Stepwise substitutions in an antibody Fv against N-acetylmuramoyl-L-alanine amidase

A phenylalanine on one helix marked the site on this amidase, amid aliphatic side chains bordered by acidic residues and lysines. All structures and binding outcomes here were computed, and none was backed by experiment.

Target sequence: MKRNIKYIVIHCTATPSNTTIASIKNYWKVQRGWGDTAGYHYIIEADGEVTQLVDEAKNSNGVYMHNSECVNIAYIGGIDKDGKPKDTRTKAQEHAMFDLIVELTERYKGAKPVGHRDFPDVHKACPSFDVKTWLANYTPDIKPI

Starting Fv: VH: QVQLVQSGAEVKKPGSSVKVSCKASGGSFRRYAYSWVRQAPGQGLEWMGWIILIFVLTNYAQKFQGRVIITADESSNTAYMELNSLKSEDTAVYYCAKDNSKFGAGSSELRDKALDIWGQGTMVTVSS VL: DIVLTQTPLSLPVSLGDQASISCRSSQSVLDNNGNNILHWYLQKPGQSPKLLIYKASNRYSGVPDRFSGSGSGTDFTLKISRVEAEDLGVYFCSQSAFLDQITFGAGTKLELK

Predicted starting complex, target first:
């Protein structure tokens, strides 16, 4: 059955920015008991590399009770050295995230890009920045040749 | 070249609502943000809010929060502004205007954030 | 809130005069890239506003070079080197550095003496 995507949800992993995808997958398997289920459809590493973890036709475990209507995107990071919320996105992560959101809004017209914390019942700092403000103000850094 | 054509003048009673349309032509409707700006007779310009279409993202001036709803219909290339609970001080010309910034993957666009193309305006008169 | 104060509010001129209009912002309108997110619009009698100058000093397409903008941070100036009849109308400065607080100056009416 084709999913009716209403939200493109932006997350952070709430980890140091150098955390590997393998380490995050192991956390889901071992600490959360999720087996092979991923928390996100896409994950963006500090160098801007985008990895798809889950086919868009399937749910990922990004937003409790809303997963059937979401595509979940995460960047690796989102905390400072003391574990407190911080927008740690690199320029490469910002660029990759913006391009991915635009691509997904073309595929799922009418879907709203939102932060995890923007859901009414979510009381987290994730993704450690205001998605609405960032999308409205973001200008890609274009260098002349 | 984008052109913006707005719906015709309206006369409304206090407490009612008005919905003004703004039809875009000659360009890429989805790739821009649109603002609504009003001007009371003999007065200056007052920004009401904007919509960024590709993100279905709206933002409203604090003064209008809770009374204004900005929407768009991509199938008709039309933006809308609805103002509820009308009062006599809402009598004004209502303009839609296109932001000069273009949204898109791999875009080289510098965000100018200026309103480069304006509709012709829609007079809304609120009287009892 | 960001307040833009324009001076003068009325500017009587003869055709061919230089004209100068000031806009002062209550807060800096510089963005993170060093751009001044302040713009100038002209509203001719019976018409919609139209963009003249964006980001303080950039002339919009089709705007004659007798129009120039300058300034940075909080203090901005629009100059017209030789006023022509089609330049008459109301000039507004506007800032969009803060997208939840887009504001306009009160306007400056450029009119014949």
């Amino acid at each position: 059955m084709k999913r009716n995507i209403k939200y493109i949800v932006i997350h952070c992993t709430a980890t140091p920015s150098n955390t590997t995808i393998a380490s995050i997958k192991n956390y889901w398997k071992v600490q959360r008991g999720w087996g092979d289920t991923a928390g996100y459809h896409y994950i963006i590493e500090a160098d801007g590399e985008v990895t798809q973890l889950v086919d868009e036709a399937k749910n990922s475990n990004g937003v409790y009770m809303h997963n059937s209507e979401c595509v979940n995107i995460a960047y690796i990071g989102g905390i400072d050295k003391d574990g407190k919320p911080k927008d740690t996105r690199t320029k490469a992560q910002e660029h990759a995230m913006f391009d991915l959101i635009v691509e997904l809004t073309e595929r799922y017209k009418g879907a709203k890009p939102v932060g995890h914390r923007d859901f009414p019942d979510v009381h987290k700092a994730c993704p450690s920045f205001d998605v609405k403000t960032w999308l409205a103000n973001y200008t890609p850094d274009i260098k002349p040749i | 070249q984008v052109q913006l054509v707005q719906s015709g003048a309206e006369v409304k009673k206090p407490g009612s609502s008005v919905k003004v349309s703004c039809k875009a032509s000659g360009g890429s409707f989805r790739r821009y943000a649109y603002s609504w700006v009003r001007q009371a007779p003999g007065q200056g310009l007052e920004w009401m809010g904007w919509i960024i279409l590709i993100f279905v993202l709206t933002n409203y001036a604090q003064k209008f929060q809770g009374r204004v709803i900005i929407t768009a219909d991509e199938s008709s290339n039309t933006a809308y502004m609805e103002l509820n609970s009308l009062k006599s001080e809402d009598t004004a010309v209502y303009y839609c205007a296109k932001d000069n910034s273009k949204f898109g993957a791999g875009s080289s666009e510098l965000r100018d954030k200026a309103l480069d193309i304006w509709g012709q305006g829609t007079m809304v008169t609120v009287s009892s | 809130d960001i307040v833009l104060t324009q001076t003068p509010l009325s500017l009587p001129v003869s055709l061919g005069d230089q004209a100068s209009i000031s806009c002062r912002s209550s807060q800096s309108v510089l963005d993170n890239n060093g751009n001044n997110i302040l713009h100038w619009y002209l509203q001719k009698p019976g018409q919609s506003p139209k963009l003249l100058i964006y980001k303080a000093s950039n002339r919009y397409s089709g705007v004659p070079d007798r129009f120039s903008g300058s300034g940075s941070g909080t203090d901005f100036t629009l100059k017209i080197s030789r006023v022509e009849a089609e330049d008459l109308g109301v000039y507004f400065c506007s800032q969009s550095a803060f997208l939840d607080q887009i504001t306009f100056g009160a306007g400056t009416k450029l009119e014949l003496k």

Numbering ran sequentially along each chain, and antibody residues are marked heavy or light. At the start, heavy F55 in CDR-H2 lay against target F98, I101, V102, P113 and L135, while heavy R30 and R31 paired with target E106. Each step was compared with the baseline, the best design up to that point.

Step 1. On the light chain, N to R at position 32, F to N at 98 and L to R at 99 gave tighter predicted binding. In CDR-L1, light R32 formed a new salt bridge with target E94. In CDR-L3, light N98 hydrogen-bonded to target N137, and light R99 traded packing on target A136 for hydrogen bonds to its backbone and to N137. This edge appeared to suit polar partners, though no substitution was tested alone. All three entered the baseline.

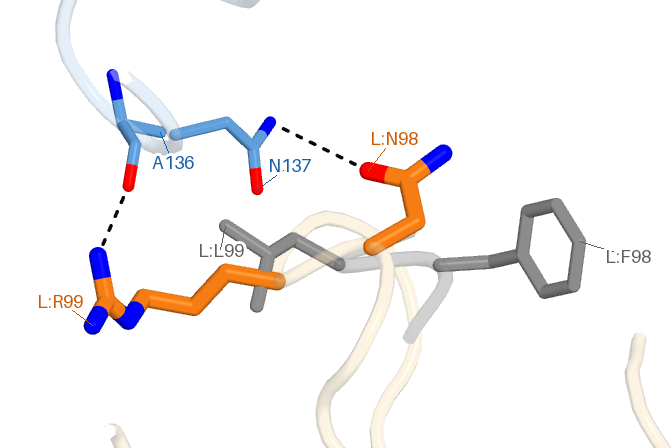
Light L99R and F98N beside target A136 and N137, with old side chains gray, new ones orange and target residues blue. These views use one predicted model apiece and draw its polar contacts as dashes; a bond that most other predictions lack is treated as absent in the text.

Step 2. Heavy I to M at position 54, L to W at 57 and S to D at 107 were expected to weaken the complex. Heavy M54 added target V102, and heavy W57 spread from target K132 onto K112, P113, V131 and L135. However, heavy F55 lost target F98 while gaining T105, perhaps shifted by its bulky neighbor, and heavy D107 held no steady contact. The set was dropped.

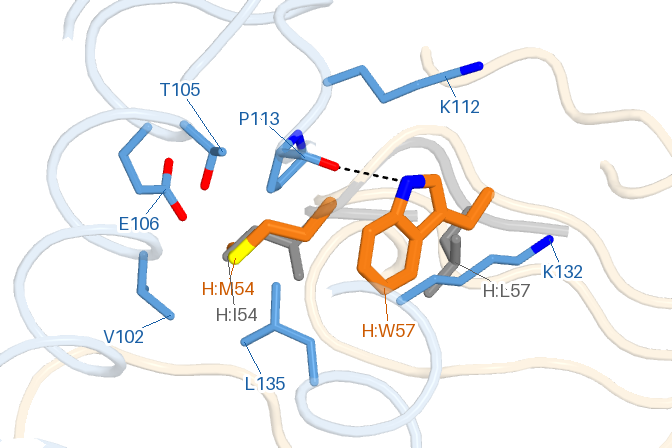
Heavy L57W and I54M with target V102, E106, K112, P113, K132 and L135.

Step 3. For heavy G to L at position 104 and G to R at 106, the prediction was essentially no change in affinity. Heavy L104 only grazed target F98 and V102. Heavy R106 gained a backbone hydrogen bond to target D99 and a salt bridge with E103, yet these brought no net benefit. The baseline stood.

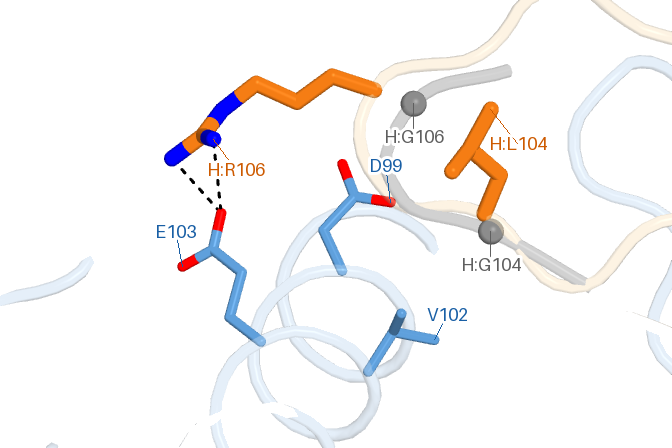
Heavy G106R and G104L with target D99, V102 and E103.

Step 4. With heavy R to L at position 30 and light R to H at 32, modelled binding deteriorated. Heavy R30 had bonded to the backbone of target T105 and paired with E106, whereas leucine merely brushed K109. Light H32 exchanged the target E94 salt bridge for a hydrogen bond to the T139 backbone. Either lost charge pair could have mattered, and both arginines were retained.

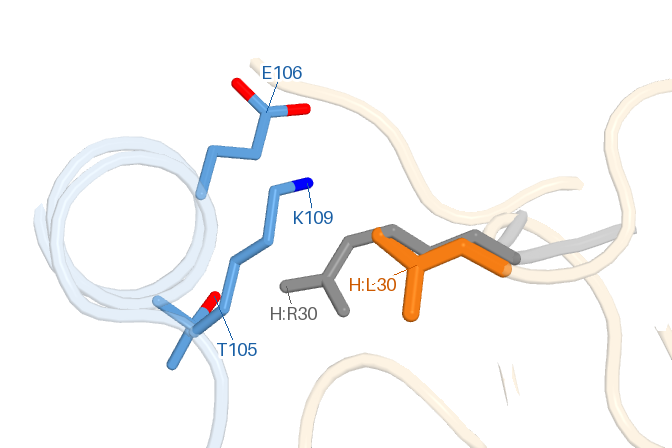
Heavy R30L with target T105, E106 and K109.

Step 5. The Fv with heavy L to M at position 57 and light A to S at 97 was predicted to bind more tightly. The flexible methionine extended leucine's contact with target K132 to L135 and A136. Light 97 only skimmed target N137 before and after, making the methionine the likelier contributor. Both were carried forward.

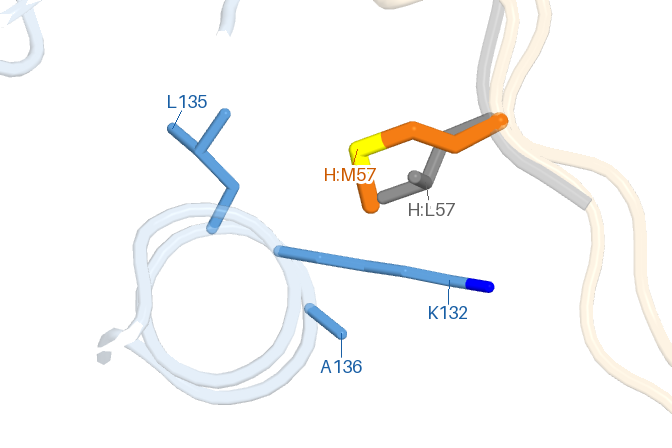
Heavy L57M with target K132, L135 and A136.

Step 6. Heavy R to H at position 31, G to Y at 106 and S to T at 108, with light D to L at 100, were expected to strengthen the complex. Heavy H31 hydrogen-bonded to target E106, where the arginine no longer held a steady contact. Heavy T108 met target I142, while heavy Y106 stayed marginal. Light L100 settled on target T133 and A136, whose methyl groups plausibly suited leucine better than aspartate. Heavy N59 also engaged target K132. All four joined the baseline.

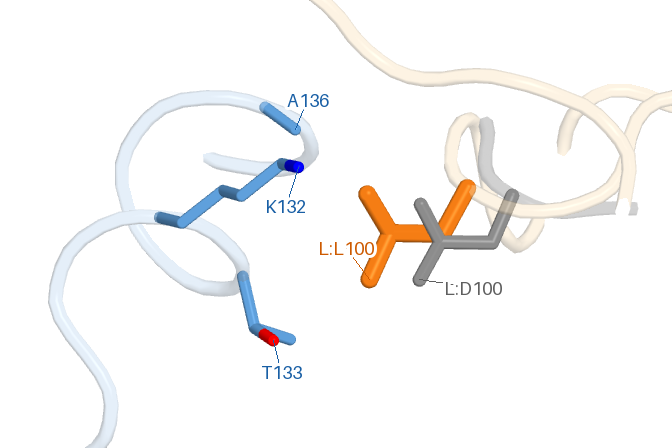
Light D100L with target K132, T133 and A136.

Step 7. For heavy R to Y at position 30, F to D at 55, G to A at 104 and R to S at 111, the prediction was a large loss of affinity. No reliable bound arrangement emerged, so new contacts could not be read. Replacing heavy F55 with a charge at a hydrophobic patch was a likely cause, as was removing heavy R30 from target E106. None was kept.

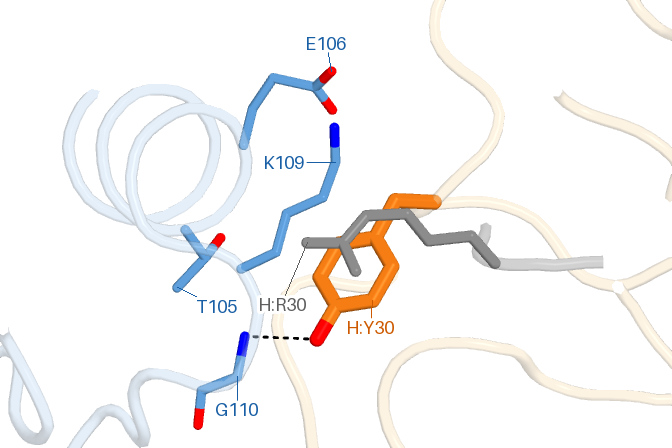
Heavy R30Y with target T105, E106, K109 and G110.

Step 8. With heavy L to P at position 110 and light I to Q at 37, computed binding held steady. Heavy 110 gave up only a glancing touch on target I142, and light 37 had no steady target contact in either form. Both looked peripheral, and the baseline stayed.

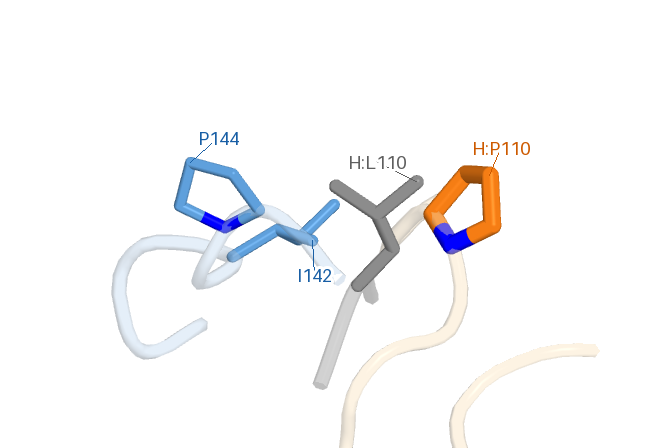
Heavy L110P with target I142 and P144.

Step 9. Heavy I to T at position 54 and S to F at 107 gave looser predicted binding. Isoleucine had rested against target E106, but the smaller, polar threonine scarcely reached T105. Heavy F107 found no steady partner, and heavy R111 left target T139. Lost packing may have explained the decline, and the pair was discarded.

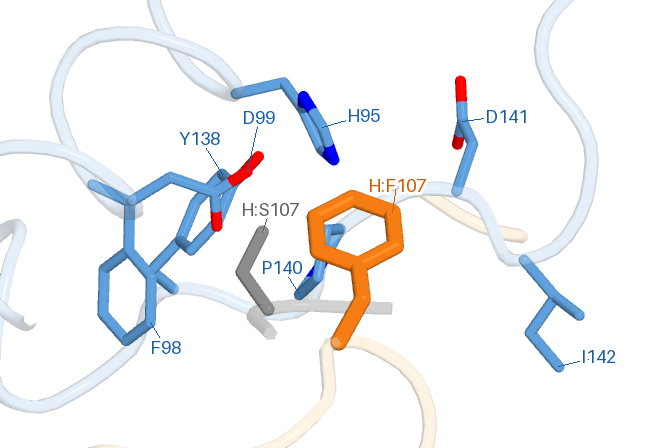
Heavy S107F with target H95, F98, D99 and P140.

Step 10. Heavy I to G at position 52, F to I at 55 and T to F at 108 were expected to weaken the complex severely. The model could not place the Fv with confidence. Isoleucine kept position 55 hydrophobic but perhaps could not fill the ring's space. Glycine might also have loosened CDR-H2, or heavy F108 crowded target I142. The baseline was unchanged.

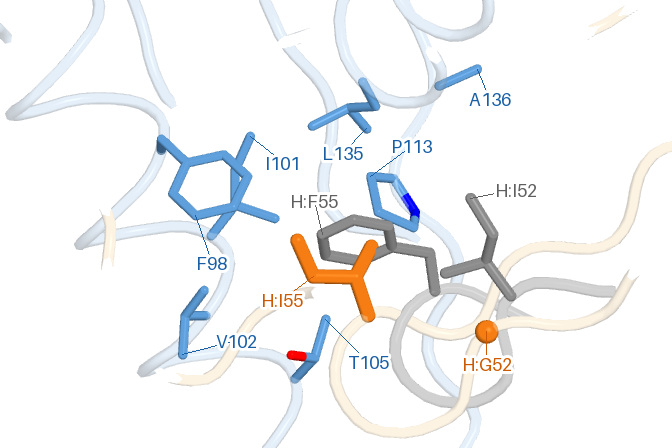
Heavy F55I and I52G with target F98, I101, V102, P113, L135 and A136.

Step 11. For heavy M to L at position 57 and light R to L at 99, both reversions, the prediction was a loss of affinity. Heavy L57 kept target K132 but lost L135 and A136. Light L99 lay against target A136 but could not donate arginine's hydrogen bond to its backbone. Either loss could have contributed, and neither reversion was adopted.

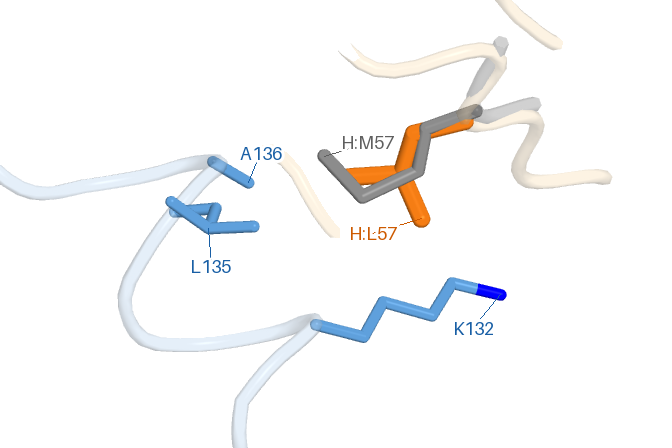
Heavy M57L with target K132, L135 and A136.

Step 12. With heavy G to E at position 104, L to P at 110 and K to P at 113, modelled binding stayed about level. Heavy E104 remained marginal, and heavy P110 leaned on target I142. Heavy P113 lost lysine's hold on target N137, possibly offset by heavy A105 and Y106 engaging target D99. The baseline stood.

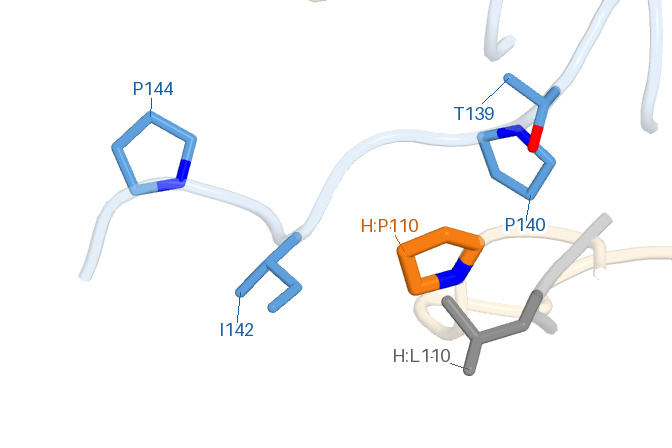
Heavy L110P with target T139, P140, I142 and P144.

Step 13. Heavy L to P at position 110 and K to P at 113, with light I to Q at 37, gave much the same predicted binding as the baseline. Heavy 113 again released target N137, heavy P110 just reached target P144, and light Q37 made no steady contact. Other CDR-H3 residues picked up target H95, D99 and P140, suggesting an adaptable loop. Nothing was carried forward.

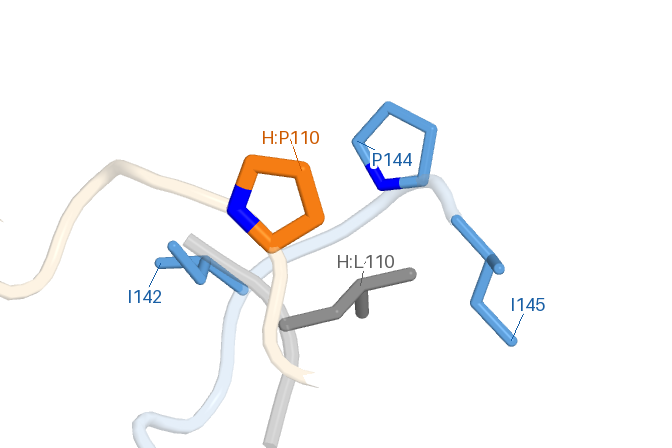
Heavy L110P with target I142, P144 and I145.

Step 14. Heavy R to Q at position 30, T to V at 58 and S to R at 107 were expected to weaken the complex. Heavy V58 preserved the hydrogen bond to target K132, which came from its main chain. Heavy R107 gained a salt bridge with target D99, but neutral heavy Q30 lost target T105 and E106, apparently the costlier change. The set was dropped.

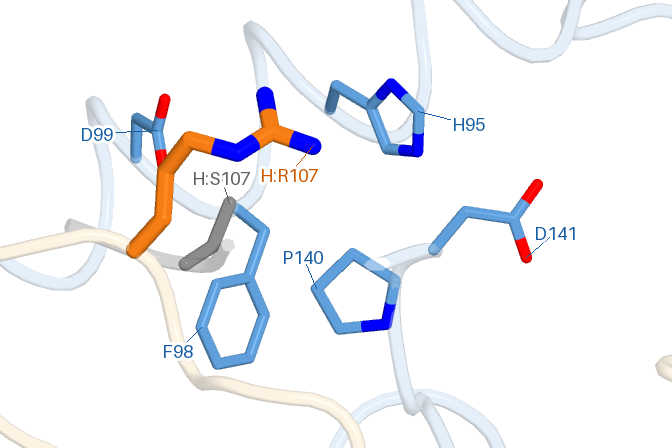
Heavy S107R with target H95, F98, D99 and P140.

Step 15. For heavy G to V at position 104, E to R at 109, L to T at 110 and R to S at 111, the prediction was little change in affinity. Heavy S111 still rested on target T139, and the other three had faint contacts at most. This tolerance suggested that positions 104 and 111 had not driven the loss in step 7. The baseline stayed.

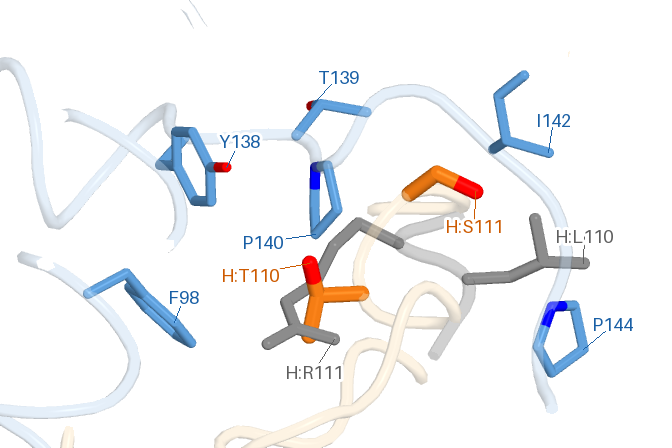
Heavy R111S and L110T with target T139, P140 and I142.

Step 16. With heavy S to D at position 107 and light D to N at 31, S to T at 97 and L to H at 100, computed binding deteriorated sharply. Light H100 left target T133 and A136 for K132, and heavy N59 lost its hydrogen bond to that lysine, perhaps through competition. The other substitutions altered little, so the contacts did not fully explain so large a drop. None was kept.

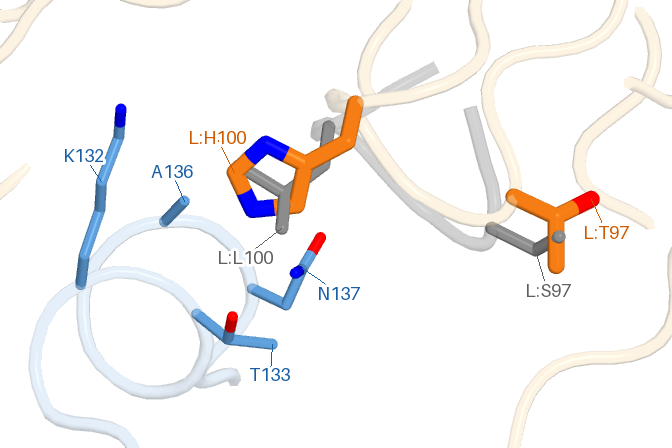
Light L100H and S97T with target K132, T133, A136 and N137.

The best design was the baseline from step 6, which included the substitutions of steps 1 and 5. Its interface was modelled with confidence, and its predicted binding was far better than the start's.

Final Fv: VH: QVQLVQSGAEVKKPGSSVKVSCKASGGSFRHYAYSWVRQAPGQGLEWMGWIILIFVMTNYAQKFQGRVIITADESSNTAYMELNSLKSEDTAVYYCAKDNSKFGAYSTELRDKALDIWGQGTMVTVSS VL: DIVLTQTPLSLPVSLGDQASISCRSSQSVLDRNGNNILHWYLQKPGQSPKLLIYKASNRYSGVPDRFSGSGSGTDFTLKISRVEAEDLGVYFCSQSSNRLQITFGAGTKLELK

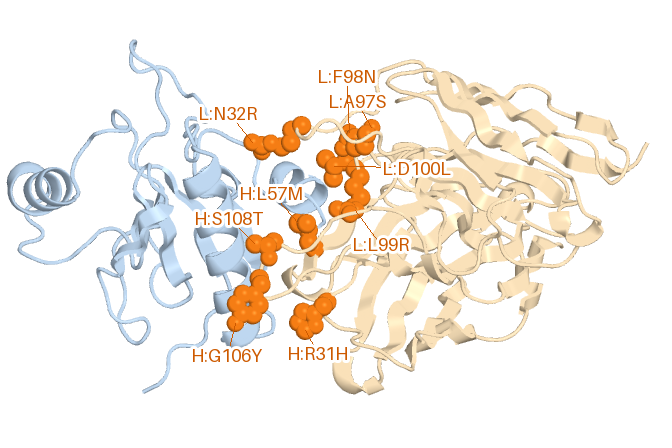
The final complex, with the target pale blue, the Fv pale orange and side chains differing from the start as orange spheres.

Although substitutions always came in groups, the predictions favored a hydrophobic center with polar edges. The center was best served by aromatic heavy F55 on the patch around target F98, V102 and L135. It was supported by isoleucine at heavy 54, flexible methionine at heavy 57 beside target K132, L135 and A136, and leucine at light 100 on target T133 and A136. At the edges, the predictions favored arginines at heavy 30 and light 32 for target E106 and E94, and hydrogen-bond donors at heavy 31 for E106 and at light 98 and 99 for N137 and the A136 backbone.

Heavy 104, 106, 109 to 111 and 113 tolerated varied side chains. The changes to avoid, by association with predicted losses, were removing the heavy F55 ring or heavy R30 charge, putting polar residues at heavy 54 or light 100, and placing tryptophan at heavy 57 or charged or bulky residues at heavy 107.